Side-chain swaps in a minibinder for a bacterial POTRA domain-containing protein

The starting design was a 66-residue helical minibinder that lay with its first helix along the target, a bacterial POTRA domain-containing protein. All structures and binding effects here are model predictions, and experiments might show otherwise.

Target sequence: MQKKYWALALLTGFSSVALPVHASEFDQYLQEKNIIDSKFKIQKKAELNELLAVLSAEDSRTLPLQIDQNTIIEQLQLSANKTTLKGMIITPDFSQFEKDLGRKEVMKVIRNNLLNNCEIFFEHRYQIENPYKVELSLNSQTQTYKTDISQKDCKLK

Starting design: LFIFAIILVLLDINYDFRTYEIRRRLKESGYSDEEIEEVVKELEKEHKEARKEIKRTRKRILKILL

Predicted structure:
Amino acid sequence: MQKKYWALALLTGFSSVALPVHASEFDQYLQEKNIIDSKFKIQKKAELNELLAVLSAEDSRTLPLQIDQNTIIEQLQLSANKTTLKGMIITPDFSQFEKDLGRKEVMKVIRNNLLNNCEIFFEHRYQIENPYKVELSLNSQTQTYKTDISQKDCKLK
Amino acid sequence: LFIFAIILVLLDINYDFRTYEIRRRLKESGYSDEEIEEVVKELEKEHKEARKEIKRTRKRILKILL
Repeated sequence: MQKKYWALALLTGFSSVALPVHASEFDQYLQEKNIIDSKFKIQKKAELNELLAVLSAEDSRTLPLQIDQNTIIEQLQLSANKTTLKGMIITPDFSQFEKDLGRKEVMKVIRNNLLNNCEIFFEHRYQIENPYKVELSLNSQTQTYKTDISQKDCKLK
Repeated sequence: LFIFAIILVLLDINYDFRTYEIRRRLKESGYSDEEIEEVVKELEKEHKEARKEIKRTRKRILKILL
């Protein structure tokens, strides 16, 4: 068995499948600026926070944003160690859902949907290789639901 | 843009509660489980297409910015 066949299998695999350790373009930019190192560990936290504050401000220029008849994005904040999201569910139809299921089950629905989107929230390698969490706060017409996830909750590697 | 992550999670939450409401209304109206599942399957197809379009739009915007 020759190393040539092993190398061909690796190249085919790389070109066909996104790998779990793949660095995003944002990770590459941060490495280029020495904000994170070659192992994606944060070296310049204050500079990262400053950059993320600018990105948060750009994303926030359109907020509050109603994305459909039922929901509003209220706030988005990024920092080196977390993403904070705030939304509103404004439809009265959600109140029936709350009444039928109860707070505990609605919270499970919210948390499960957060977990189903782990790949978008932890898109960048630095968010996986450093302490990081995503905090979500949702306001309905009746109550507030707060939950968070970490990379461990998402089982990303 | 990082805002797309919250758009997707809100879209998914909205899908879950509306699917629950549709199942409840159809069951109360006397539809069979098979009939209800056919309706929900169409809603799921529409939801998956909406998610795909949002991801496609995000990818295009990132290409323009980078």

The backbone at the start of the binder's first helix hydrogen-bonded to target D59. Nonpolar binder residues from F2 to I13 rested on a surface that included target I67, I73, L85, I110 and F121. Farther along, binder F17 and Y20 met target F97 and its neighbours, while the second helix added polar contacts. Each step made swaps in the parent sequence, the best design up to that point.

The first step combined D12Y and R24K. Binder D12 had touched target N113 and hydrogen-bonded to N117, and R24 had formed a salt bridge with target D100. This variant was predicted to bind much worse and was dropped. It had no reliable placement on the target, so there were no new contacts to read. A bulky tyrosine may not fit where aspartate did, but the swaps could not be separated.

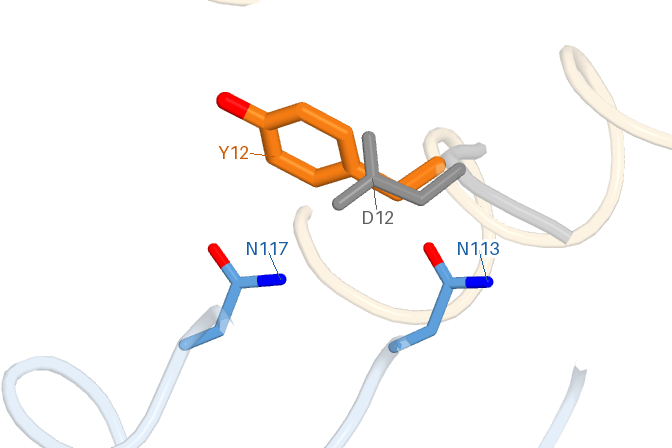
D12Y near target N113 and N117, with the old side chain gray, the new one orange and target residues blue. These views use one predicted model apiece and draw its polar contacts as dashes; the discussion ignores those that don't recur across predictions.

Next came F2M and A5L. F2 had rested against target L76, L78 and H124, and A5 against target I120 and F121. Relative to the parent sequence, predicted affinity was neither raised nor lowered, and the parent stayed. M2 lost H124 but kept both leucines and the backbone bond to D59. L5 reached the same partners as alanine, so its extra bulk apparently added little.

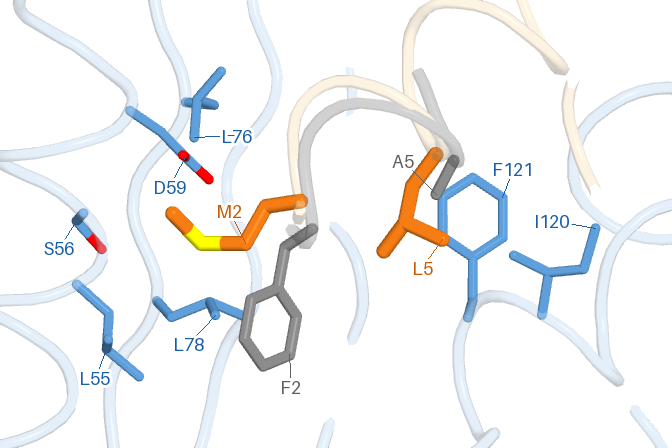
F2M and A5L with target D59, L76, L78, I120 and F121.

I6A was paired with Y20W. I6 had contacted target I73 and L85, while Y20 had lain against target F97, D100 and L101 and hydrogen-bonded to D100. Next to the parent, the variant was predicted to bind far better, and it became the new parent sequence. A6 still reached both partners. W20 showed no hydrogen bond here but extended to target Q96. The broader ring may have covered this patch better, or alanine may have eased crowding, and neither swap was tested alone.

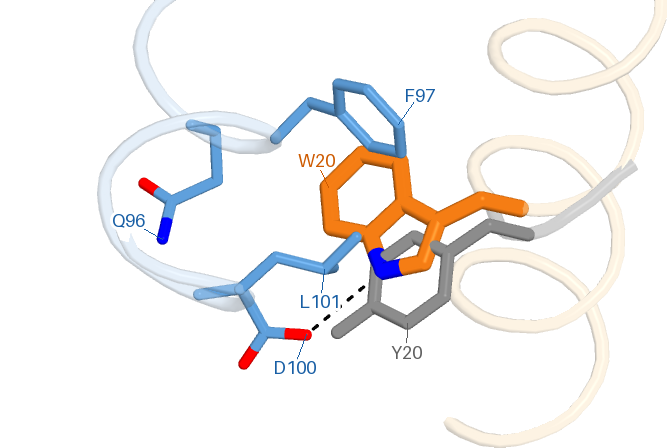
Y20W with target Q96, F97, D100 and L101.

The following step made I3F and E21N. I3 had nestled against target L63 and I73, and E21 had sat near the like charge of target D93. Introducing the pair brought a decline in predicted binding, and it was discarded. F3 met D59 in place of those nonpolar partners, N21 only grazed D93, and binder L11 gained target I67. Losing isoleucine's fit may have outweighed any relief from charge repulsion.

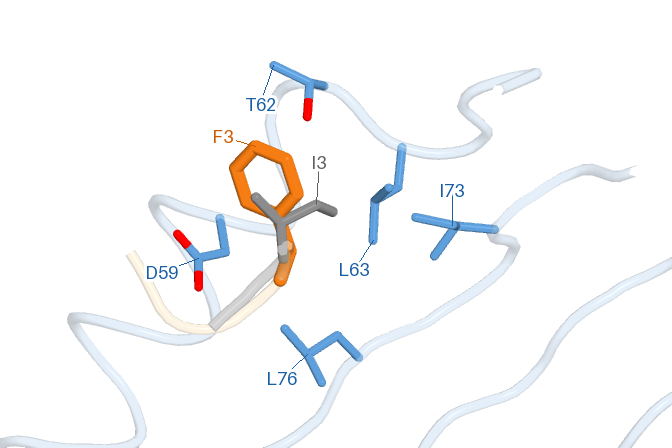
I3F with target D59, L63 and I73.

F2E and R18Q changed the ring beside target L76, L78 and H124, and an arginine that only brushed target N70. With both in place, the design was predicted to be neither a tighter nor a weaker binder, so the parent stood. E2 kept the leucine contacts and its backbone bond, though it approached the like charge of target E123 and binder L1 lost its bond to D59. Q18 remained marginal. Position 2 seemed not to need a ring.

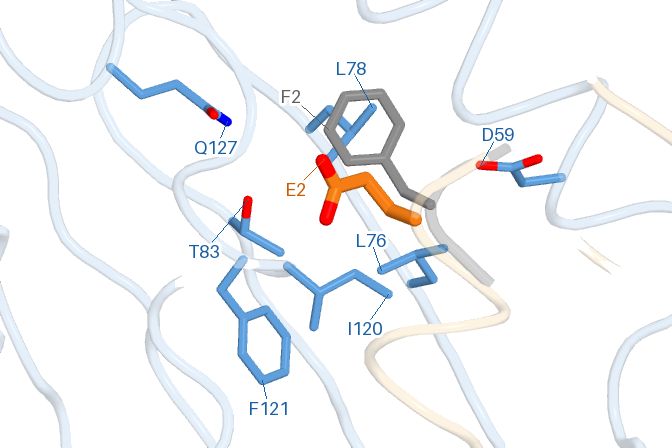
F2E with target D59, L76 and L78.

F2W was then tried alone, enlarging that same ring beside target L76, L78 and H124. The variant was predicted to bind about the same and was not kept. Tryptophan repeated phenylalanine's contacts. The bond to target D59 came from the backbone, which may help explain why such different side chains were tolerated.

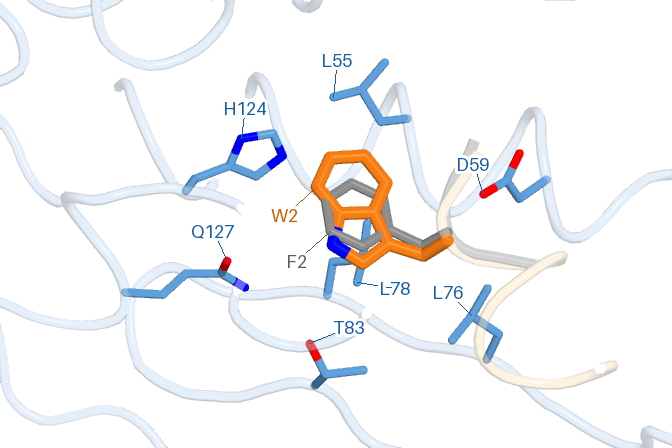
F2W with target D59, L76, L78 and H124.

A6M and F17L followed. A6 had touched target I73 and L85, and F17 had spanned target T91, D93, F94 and F97. Predicted affinity was sharply lowered relative to the parent, which was retained. M6 reached target L136 as well, L17 lost T91 and D93, and several neighbouring contacts shifted. Crowding at position 6, reduced coverage at position 17, or both could have been responsible.

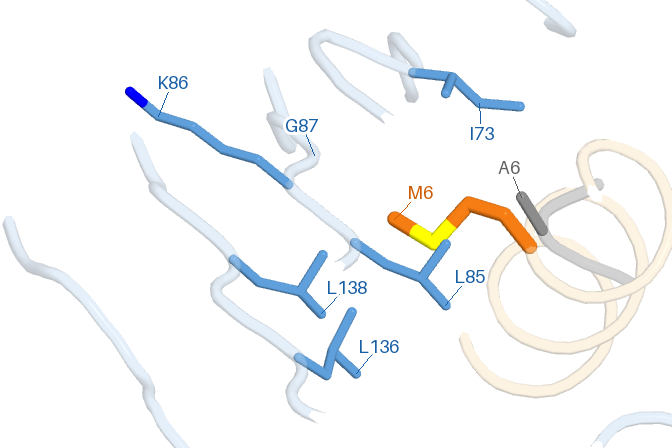
A6M with target I73, L85 and L136.

I13V shortened a side chain that had contacted target I110, N113 and L138. The variant and its parent were predicted to bind equally well, and I13 stayed. Valine held all the same partners, while binder L10 gained target T71 and R24 lost target Q96. A slightly smaller branched, nonpolar residue appeared to be enough here.

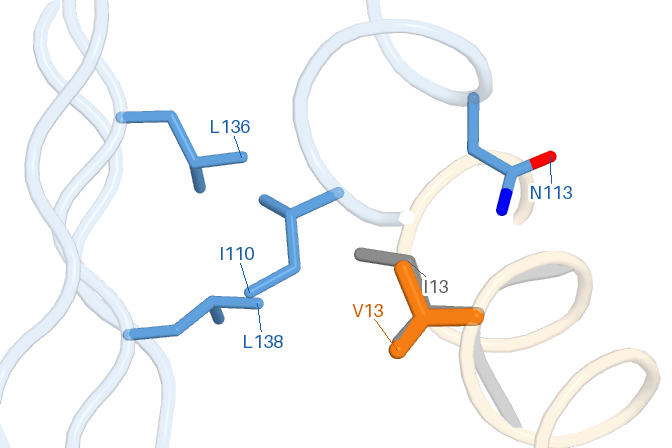
I13V with target I110, N113 and L138.

The next step joined F2Y to R58K. F2 had sat by target L76, L78 and H124. R58, on the second helix, had leaned on target I120 and formed a salt bridge with E123. These swaps produced a decline in modelled binding and were set aside. Y2 hydrogen-bonded to H124 but left L76, and K58 kept the salt bridge but left I120. Given the earlier tolerance at position 2, losing arginine's packing was a plausible cause, though it was not isolated.

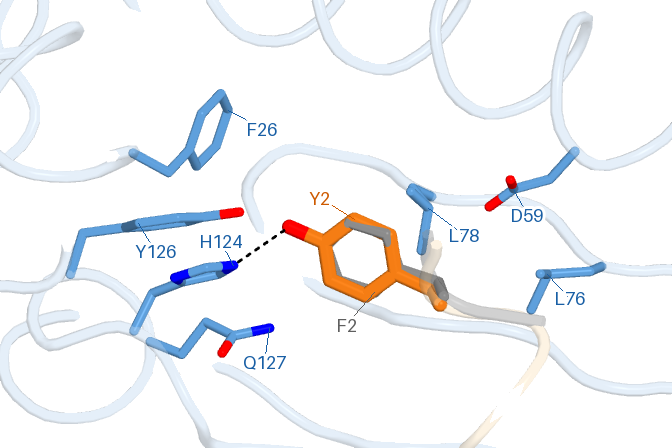
F2Y with target D59, L76, L78 and H124.

L11F was combined with F17L. L11 had only skimmed target I67 and D68, whereas F17 had covered target T91, D93, F94 and F97. The design became a much weaker binder in the prediction and was dropped. F11 stayed peripheral, and L17 again lost T91 and D93. Binder I7 and D16 also lost target I67 and V109 respectively, although I3 gained contacts. The recurrence of F17L in a large decline suggested that the ring mattered.

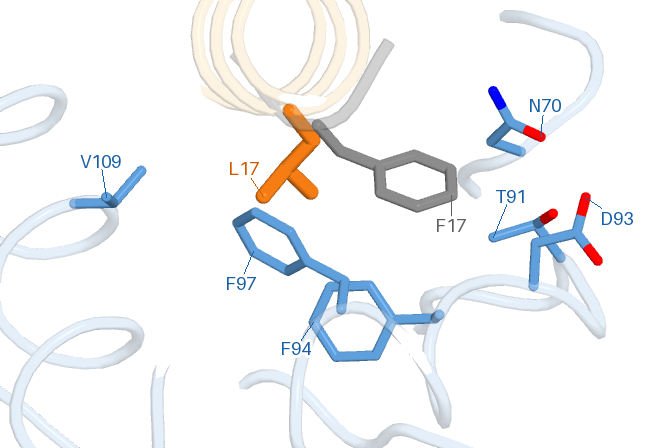
F17L with target T91, D93, F94 and F97.

I13Q and D16E changed residues a helical turn apart. I13 had touched target I110, N113 and L138, and D16 had touched target V109 and hydrogen-bonded to N113. This variant was predicted to bind far worse, leaving the parent in place. Q13 hydrogen-bonded to N113 but gave up its nonpolar partners, and E16 kept V109 but lost its hydrogen bond. A polar amide probably suited position 13 poorly, and the longer acid may have added to the cost.

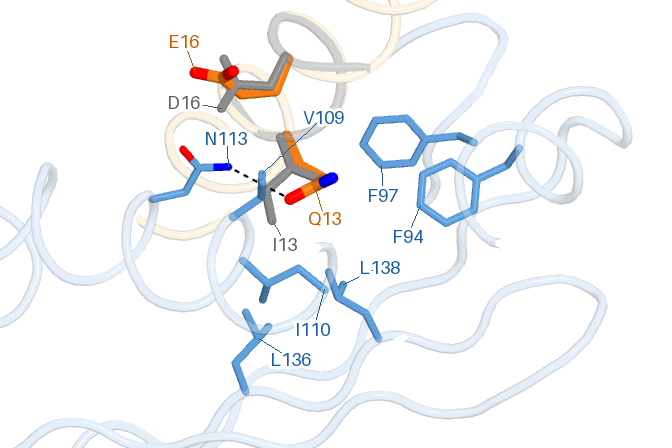
I13Q and D16E with target V109, I110, N113 and L138.

L10A, made alone, trimmed the leucine lying against target I67 and I73. Computed affinity was lowered relative to the parent, so L10 was retained. A10 touched I67 and T71 but no longer reached I73, and binder F17 shifted from target T91 toward N70. Alanine probably left nonpolar space unfilled.

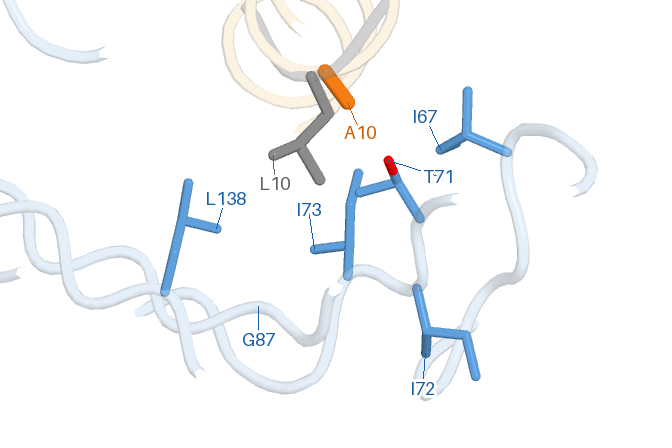
L10A with target I67, T71 and I73.

L10N and L66I replaced that same neighbour of target I67 and I73, along with the terminal leucine that grazed target E25. Next to the parent, the variant was predicted to bind much worse, and it was not carried forward. Like alanine, N10 contacted I67 and T71 and lost I73, while I66 made fuller contact with E25. Placing a polar group among isoleucines was the likelier cost, although I66 was not tested separately.

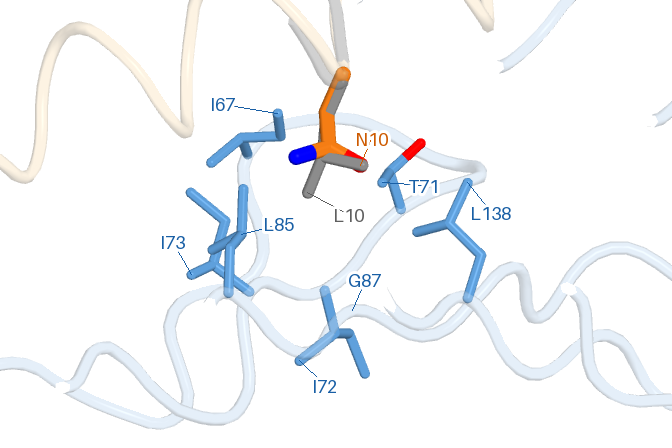
L10N with target I67, T71 and I73.

E21Q came with V39A. E21 had placed its negative charge near target D93, and V39, on the second helix, had no consistent target contact. Introducing them gave an improvement in predicted binding, and this became the parent sequence. Q21 hydrogen-bonded to D93, while A39 stayed out of the interface. Replacing repulsion with a hydrogen bond was a plausible reason, and the shorter asparagine tried earlier had scarcely reached D93. An indirect effect of V39A could not be excluded.

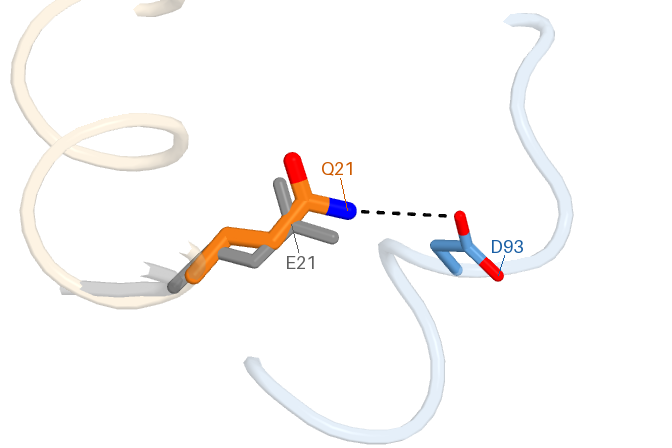
E21Q with target D93.

F4L and Q21M were tried next. F4 had lightly brushed target I120, and Q21 had held the hydrogen bond to target D93. The result was predicted to be a far weaker binder and was discarded. L4 made no lasting contact, and M21 touched D93 without bonding. Binder A6 lost target I73, N14 lost packing with target D68, and a bond from W20 to target D100 seen in this parent disappeared. Methionine likely suited the acid poorly, though the wider changes could have come from either swap.

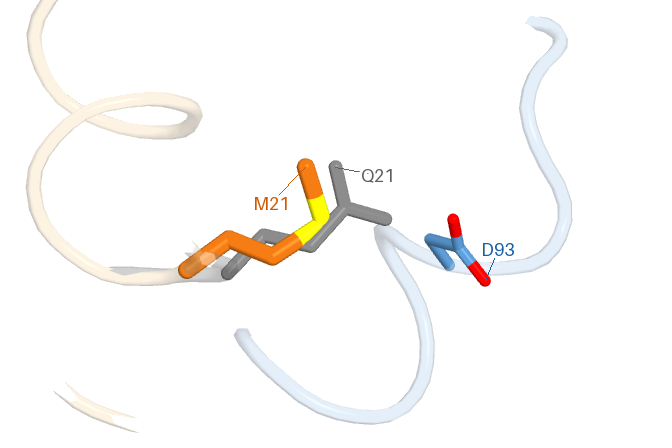
Q21M with target D93.

F2W returned, now with F17V. In this parent F2 had contacted target L78 and H124, and F17 still spanned target T91, D93, F94 and F97. The variant was predicted to bind much worse, and the parent stayed. W2 added target F26, L55 and L76, while V17 lost T91 and D93, and binder I13, N14 and W20 also lost interactions. Since F2W alone had been neutral in an earlier parent, shrinking F17 was the likelier cause.

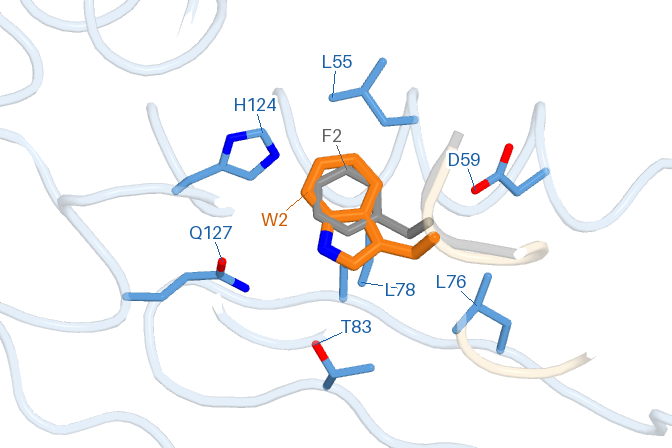
F2W with target L55, D59, L76, L78 and H124.

L1M changed the binder's first residue, which had made only glancing contact with target D59. Relative to the parent, predicted affinity was raised, and the swap was kept. M1 hydrogen-bonded to D59 through its backbone. Methionine may have helped the chain end settle there, but leucine had shown that bond in an earlier comparison, so the contacts did not fully explain the gain.

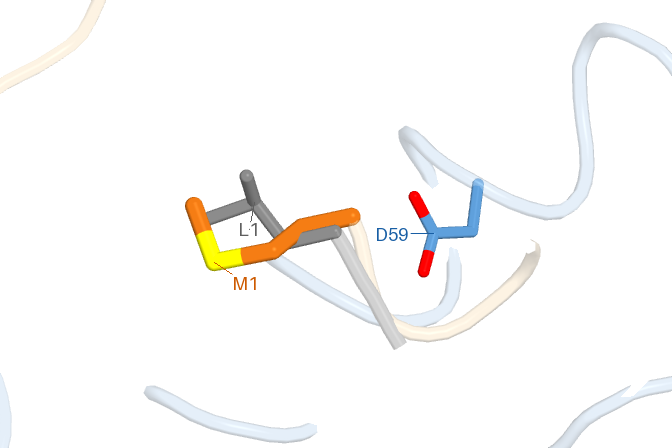
L1M with target D59.

That variant was the best overall, carrying L1M, I6A, Y20W, E21Q and V39A. It was predicted to bind far better than the starting design, with a confidently modelled interface. In its structure target D93 formed a salt bridge with binder R25, and the Q21 hydrogen bond was not evident.

Final design: MFIFAAILVLLDINYDFRTWQIRRRLKESGYSDEEIEEAVKELEKEHKEARKEIKRTRKRILKILL

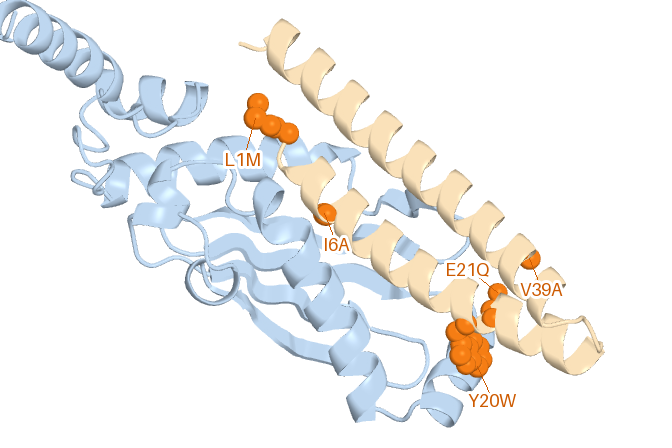
The final complex, with the target pale blue, the binder pale orange and side chains that differ from the start as orange spheres.

For this target, the predictions favor a helix that offers its first backbone groups to target D59 and follows with a nonpolar face. On the binder, that means isoleucine at 3, leucine at 10 against target I67 and I73, and isoleucine or valine at 13 against target I110 and L138. Phenylalanine at 17 is favored beside target F94 and F97, as is the pairing of a small residue at 6 with tryptophan at 20. Methionine is preferred to leucine at 1, while position 2 tolerates varied side chains.

At the polar edges, the predictions favor glutamine at binder position 21 near target D93, and keeping D12, D16, R24 and R58, although all of these were changed only in pairs. They argue against shrinking position 10 and, on evidence from paired swaps, against a smaller side chain at 17, polar residues at 10 or 13, a ring at 3 or 12, and methionine at 6 or 21.